Student: A tyrosine on one of the target's strands meets the binder's second helix. What surrounds it?

Tutor: The target is a DNA-binding transcriptional regulator from the Terrabacteria group. Its tyrosine lies near histidines and hydrophobic strand residues, with a helix and loop completing the site. All structures and binding effects here come from computation, not measurement.

Student: The target sequence is: MTGKERRRRIVSLLSGARGTLTGAGLAQSCEVSRQVIVQDMALLKAEGVEILSTNRGYCLAPPSNARPRRLIKVRHDASQVAEELNLIVDLGGTVEDTVVNHHSYGRLCAPLNVSSRRDVRRFVEGLASSRSSLLSGITSGYHFHHVSAPDEGVLDEIETELGRRGFLASRTAWELESTLA

The three-helix starting binder, our first reference, is: SSEEEEELFKRLMELMKRFIENGGSEEDLEQIFEVFEEMAKNPEMQQELAIVLMSFGGYLDKHNQ

The predicted pose of the binder on its target:
């Protein structure tokens, strides 16, 4: 049995299980050492298989009903950060990160994971103390957010409301050519 | 350390102001992105990085032209 065939068998065993499977149990089923199973799990995770490693064993993550997600370009000045973020969360969105893209230097993401007015307030208050004056002369306001929501209709509503408030921004030509996800 | 984080943030602010005031040199932008990447590696600076990216993006848009 090749390593690839063994890893397919592992996924099949995990898919059929009602709970976790131990590394020892998988090693016995596949007739390999426990260390080979550990390496297989690392390889499966690197291939994008969502395996949860727990102290009770291994399982597949529940089927992801991954919330629909959209990369949205926005503009506003620094005084409007809370207003923009609150608009999104009030409609049921989660702002996962702030993203900038540059044709030579690539993409950079800074996580936010804000989903409520309390999260937005905590974010803004955490930065208000010592650093706000350092940013006062440096504000141009164009950036992206990954926004997730319960369904595509909510994302449509969020974009519509961002547009009504004047927060939406048009992508540049190279941004349109790069399919950013 | 907290002292290293403050120094990195101050350096970033100097670079960003210089970039904006001097019409956007490639050398300054390269150094800015190096600092952005250092901040991104540090969990304690994720919040600062987020607000900086929100504040600087329009200058990147002009440079992306």
């Amino acid at each position: 049995m090749t390593g690839k065939e063994r890893r397919r068998r592992i996924v099949s065993l995990l898919s059929g299980a009602r709970g976790t499977l131990t590394g020892a149990g998988l090693a016995q089923s596949c007739e390999v050492s426990r260390q080979v199973i550990v390496q297989d799990m690392a390889l499966l995770k690197a291939e994008g298989v969502e395996i949860l490693s727990t102290n009770r064993g291994y399982c597949l993550a529940p089927p992801s009903n991954a919330r629909p997600r959209r990369l949205i370009k926005v503009r506003h000045d620094a005084s409007q950060v809370a207003e923009e973020l609150n608009l999104i969360v009030d409609l049921g969105g989660t702002v996962e990160d702030t993203v900038v893209n540059h044709h030579s230097y690539g993409r950079l993401c800074a996580p936010l994971n804000v989903s409520s007015r309390r999260d937005v307030r905590r974010f803004v208050e955490g930065l208000a103390s010592s650093r706000s004056s350092l940013l006062s002369g440096i504000t141009s306001g164009y950036h992206f957010h990954h926004v997730s929501a319960p369904d595509e209709g909510v994302l449509d509503e969020i974009e519509t409301e961002l547009g009504r408030r004047g927060f939406l921004a048009s992508r540049t030509a190279w941004e349109l050519e790069s399919t950013l996800a | 350390s907290s002292e290293e984080e403050e120094e990195l943030f101050k350096r970033l602010m100097e670079l960003m102001k210089r970039f904006i005031e001097n019409g956007g040199s490639e050398e300054d932008l390269e150094q800015i992105f190096e600092v952005f990447e250092e901040m991104a590696k540090n969990p304690e600076m994720q919040q600062e990085l987020a607000i900086v990216l929100m504040s600087f993006g329009g200058y990147l848009d002009k440079h992306n032209q």

What happens with binder His63 to Tyr?

Tutor: It ranks lower. His63, late in the third helix, hydrogen-bonds to target His102, while tyrosine finds no lasting partner. The larger ring probably cannot reproduce that bond's geometry.

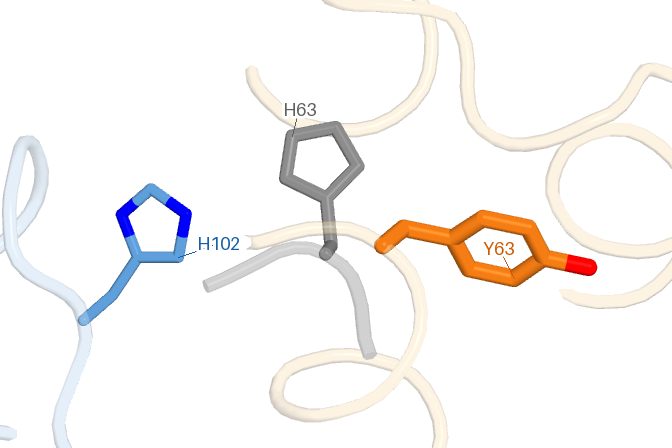
His63 to Tyr near target His102, with the old side chain gray, the new one orange and target residues blue. In every panel, a dashed line is a polar contact in that particular model; the text goes by what most predictions agree on, which may be fewer bonds.

Student: And Ile20 to Val with Leu29 to Phe?

Tutor: The pair is predicted to impair binding. In the first helix, the shorter valine loses isoleucine's contact with target Ile138. In the second, phenylalanine keeps leucine's contacts with target His102 and Tyr105. The lost packing is a plausible cause, but neither edit is isolated.

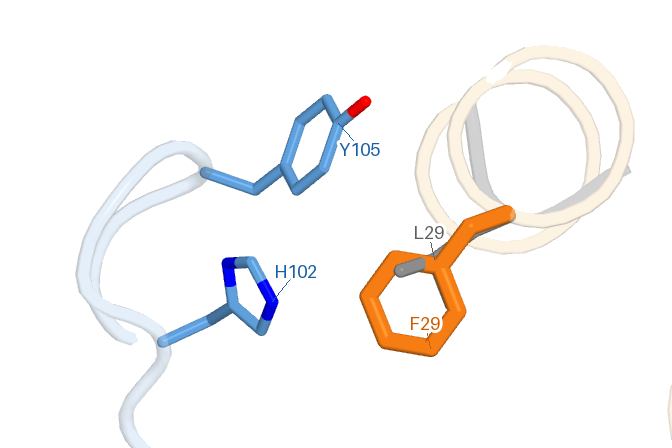
Leu29 to Phe beside target His102 and Tyr105.

Student: What about Ala50 to Arg with Gly57 to Glu, in the third helix?

Tutor: This variant ranks far lower, and the binder adopts a different pose. Ala50 sits against target Leu112 and Phe123, and Gly57 grazes target Val100 and Tyr142. Afterwards, arginine lies along target Leu134, Gly137 and Ile138, while glutamate hydrogen-bonds to target Ser130 and Ser132. The original arrangement probably cannot accommodate one or both large, charged side chains.

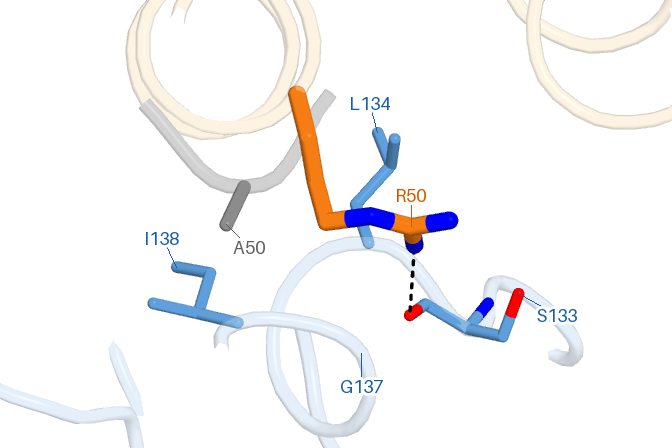
Ala50 to Arg near target Ser133, Leu134, Gly137 and Ile138, with the old binder overlaid on the new pose.

Student: Glu34 to Ser?

Tutor: The ranking is essentially unchanged. Neither side chain at this second-helix position makes sustained contact with the target, which may explain the tolerance. We keep glutamate.

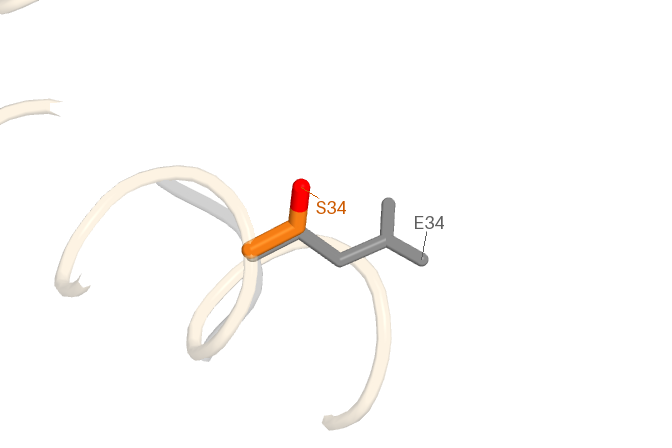
Glu34 to Ser, with no target residue close enough to draw.

Student: How about Phe33 to Lys with Gln47 to Met?

Tutor: Together they rank lower. Phe33, in the second helix, rests against target His102 and Tyr105, whereas lysine only brushes target Tyr105 and Leu108. In the third helix, methionine still touches target Phe123 but cannot make glutamine's hydrogen bond to its backbone. Either loss could contribute.

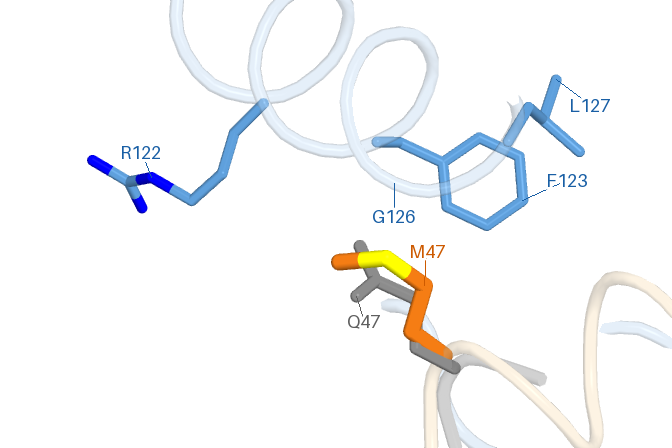
Gln47 to Met near target Arg122, Phe123, Gly126 and Leu127.

Student: What does Leu29 to Arg do?

Tutor: It is predicted to impair binding. Leucine nestles against target His102 and Tyr105, but arginine keeps only a glancing contact with the tyrosine. Those rings seem better served by a nonpolar surface than by a flexible, charged chain.

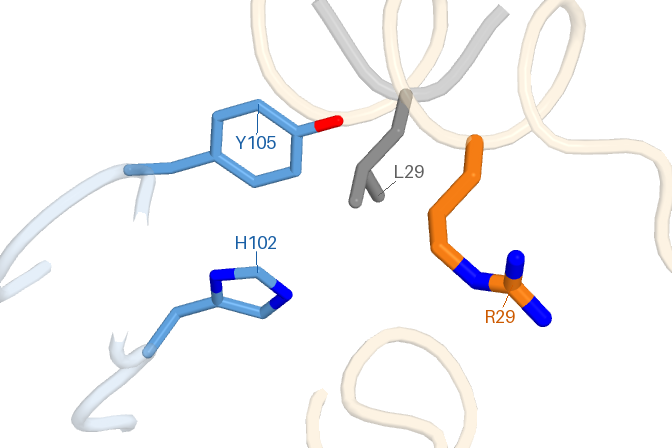
Leu29 to Arg beside target His102 and Tyr105.

Student: And Phe33 to Trp?

Tutor: This variant ranks higher and becomes the reference. Tryptophan retains the contacts with target His102 and Tyr105 and also reaches target Val100 and Leu108. Its broader ring probably covers this hydrophobic patch more fully, although contacts shift elsewhere too.

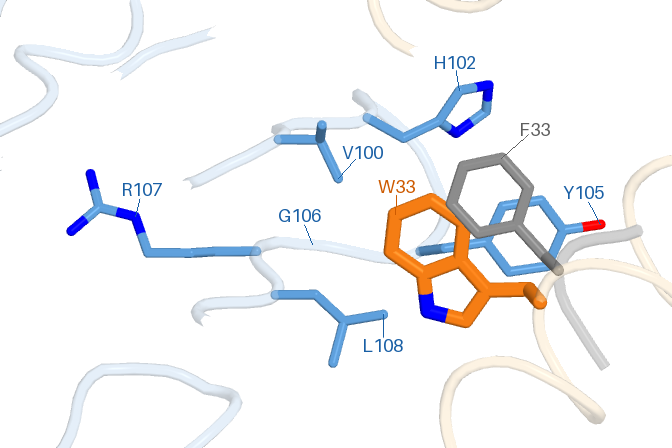
Phe33 to Trp among target Val100, His102, Tyr105 and Leu108.

Student: What about Leu49 to Lys with Leu60 to Pro?

Tutor: They rank far below the new reference. Lysine preserves Leu49's contact with target Ala110, but proline loses Leu60's contact with target Val100 and only skims target His102. Binder Trp33 also loses that valine. Proline lacks the backbone NH a helix needs and may distort the third helix, though the lysine could share responsibility.

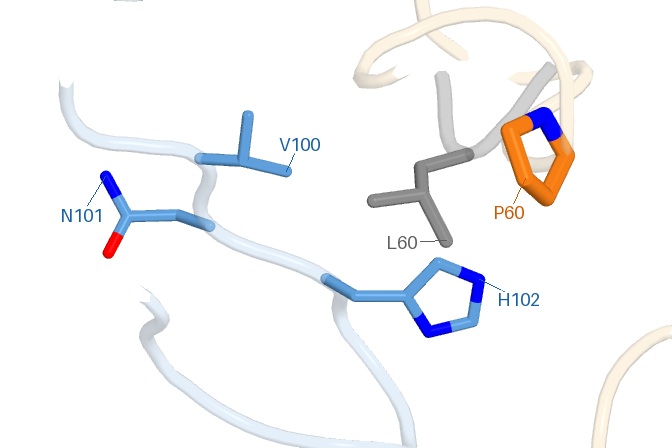
Leu60 to Pro near target Val100, Asn101 and His102.

Student: Asp61 to Glu?

Tutor: Predicted binding stays about level, so aspartate remains. Both acids, late in the third helix, form a salt bridge with target Lys73 and lie near the like-charged target Glu175. Glutamate adds contacts with target Tyr142 and Thr172 to no evident benefit, suggesting that the shared charge matters more than length.

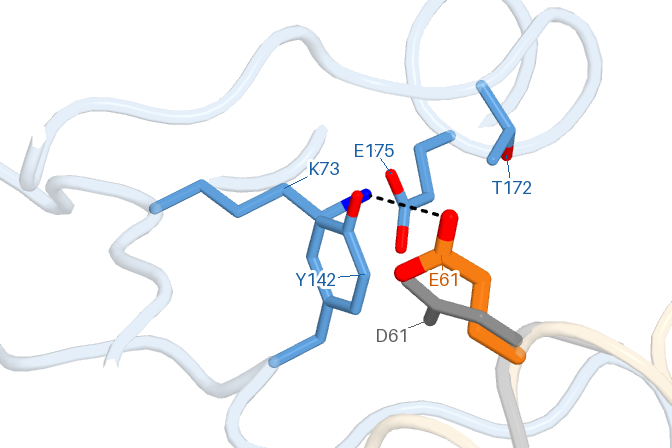
Asp61 to Glu among target Lys73, Tyr142, Thr172 and Glu175.

Student: And Met13 to Ile, in the first helix?

Tutor: It ranks about the same and is not kept. Both side chains touch target Leu134 and Leu135, and isoleucine also reaches target Ile138. This nonpolar surface appears to accept either shape.

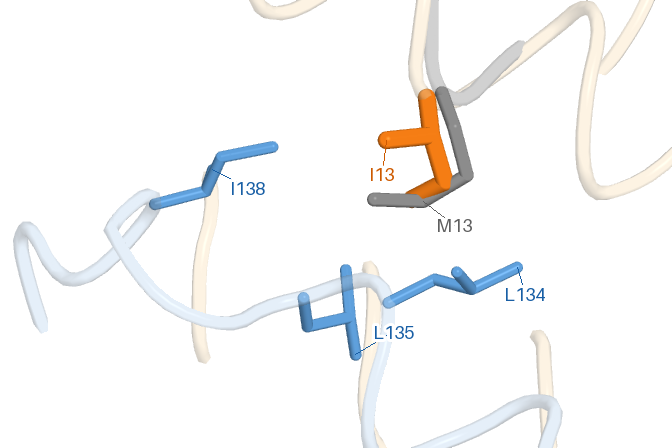
Met13 to Ile against target Leu134, Leu135 and Ile138.

Student: What comes of Gln46 to His with Gln47 to Lys?

Tutor: The pair is predicted to improve binding and joins Trp33 in the reference. Early in the third helix, position 46 still touches target Pro111 and position 47 still touches target Phe123. Binder Ala50 regains a contact with that phenylalanine, while binder Ile51 loses one. The contacts do not clearly explain the gain, and neither edit can be credited alone.

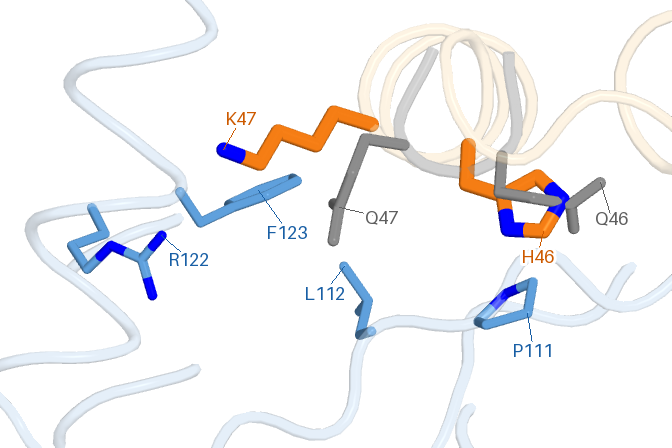
Gln46 to His and Gln47 to Lys near target Pro111, Leu112, Arg122 and Phe123.

Student: Ile51 to Leu?

Tutor: The ranking hardly moves, and isoleucine stays. From the third helix, either isomer contacts target Leu127 and Leu135, so hydrophobic bulk seems to count for more than branching here.

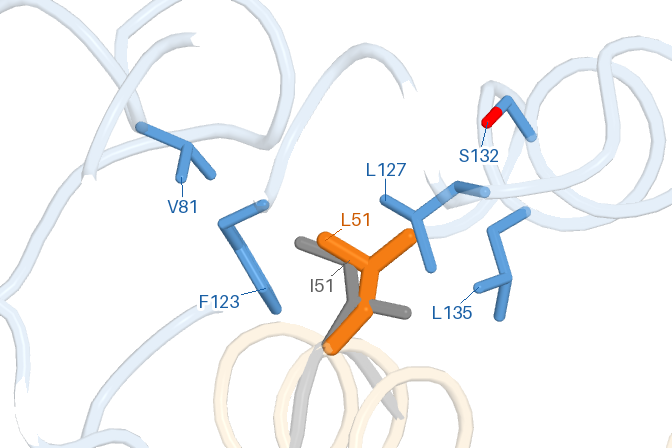
Ile51 to Leu near target Phe123, Leu127 and Leu135, with the old binder overlaid on the new pose.

Student: What about Leu53 to Val with His63 to Ile?

Tutor: That variant ranks far lower. Leu53, midway along the third helix, bridges target Val100 and Leu108. Valine keeps the former but trades the latter for target Thr98 and Val99. Ile63 cannot hydrogen-bond to target His102, and binder Asn64 loses its bond to the backbone of target His103. Altered packing and lost polar contacts may both contribute.

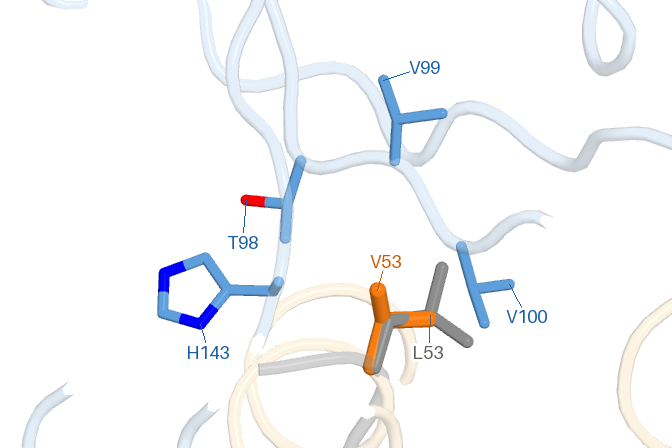
Leu53 to Val near target Thr98, Val99 and Val100, with the old binder overlaid on the new pose.

Student: And Phe36 to Met, in the second helix?

Tutor: There is no appreciable change in rank, so phenylalanine stays. Methionine maintains the contact with target Leu108, which suggests that an aromatic ring is optional here.

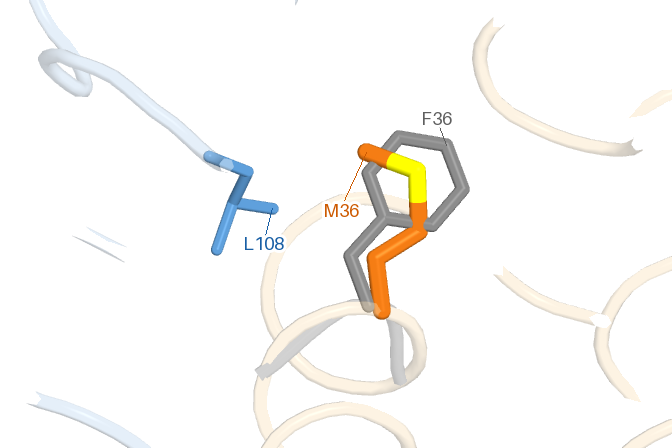
Phe36 to Met beside target Leu108, with the old binder overlaid on the new pose.

Student: How does Gly58 to Ser with His63 to Tyr fare?

Tutor: It is predicted to impair binding. In the third helix, Gly58's backbone hydrogen bond to target Ser140 gives way to a bond from serine to the backbone of target Tyr142. Tyr63 again loses the link to target His102. Because tyrosine alone ranks lower in the starting binder, it may account for the decline, leaving serine's effect unresolved.

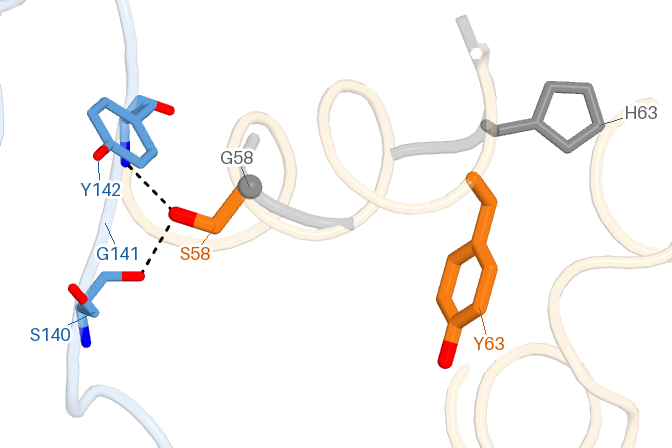
Gly58 to Ser and His63 to Tyr, with target Ser140, Gly141 and Tyr142 drawn and the old binder overlaid on the new pose.

Student: Which design is best overall?

Tutor: The one carrying Phe33 to Trp, Gln46 to His and Gln47 to Lys. It ranks higher than the start, and its predicted interface is confident.

Its sequence is: SSEEEEELFKRLMELMKRFIENGGSEEDLEQIWEVFEEMAKNPEMHKELAIVLMSFGGYLDKHNQ

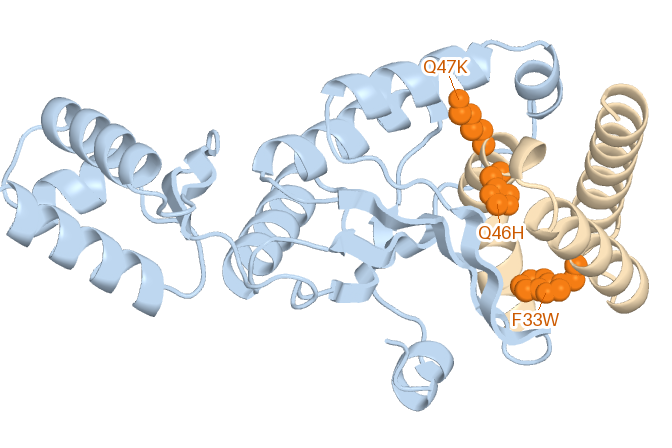
The final complex, with the target pale blue, the binder pale orange and side chains that differ from the start as orange spheres.

Student: So what does this target want from a binder?

Tutor: The predictions favor a broad aromatic at binder position 33, covering target Val100, His102, Tyr105 and Leu108, supported by leucines at 29, 53 and 60. They favor hydrophobic side chains at binder positions 13, 36 and 51, with some freedom of shape, and Ile20 within reach of target Ile138.

Among polar binder residues, they favor His63 for its hydrogen bond to target His102 and His46 with Lys47 as a pair, while either acid at 61 suits target Lys73. They argue against arginine at 29 and tyrosine at 63. From paired edits only, they also caution against lysine at 33, proline at 60, and large charged replacements for the small Ala50 and Gly57.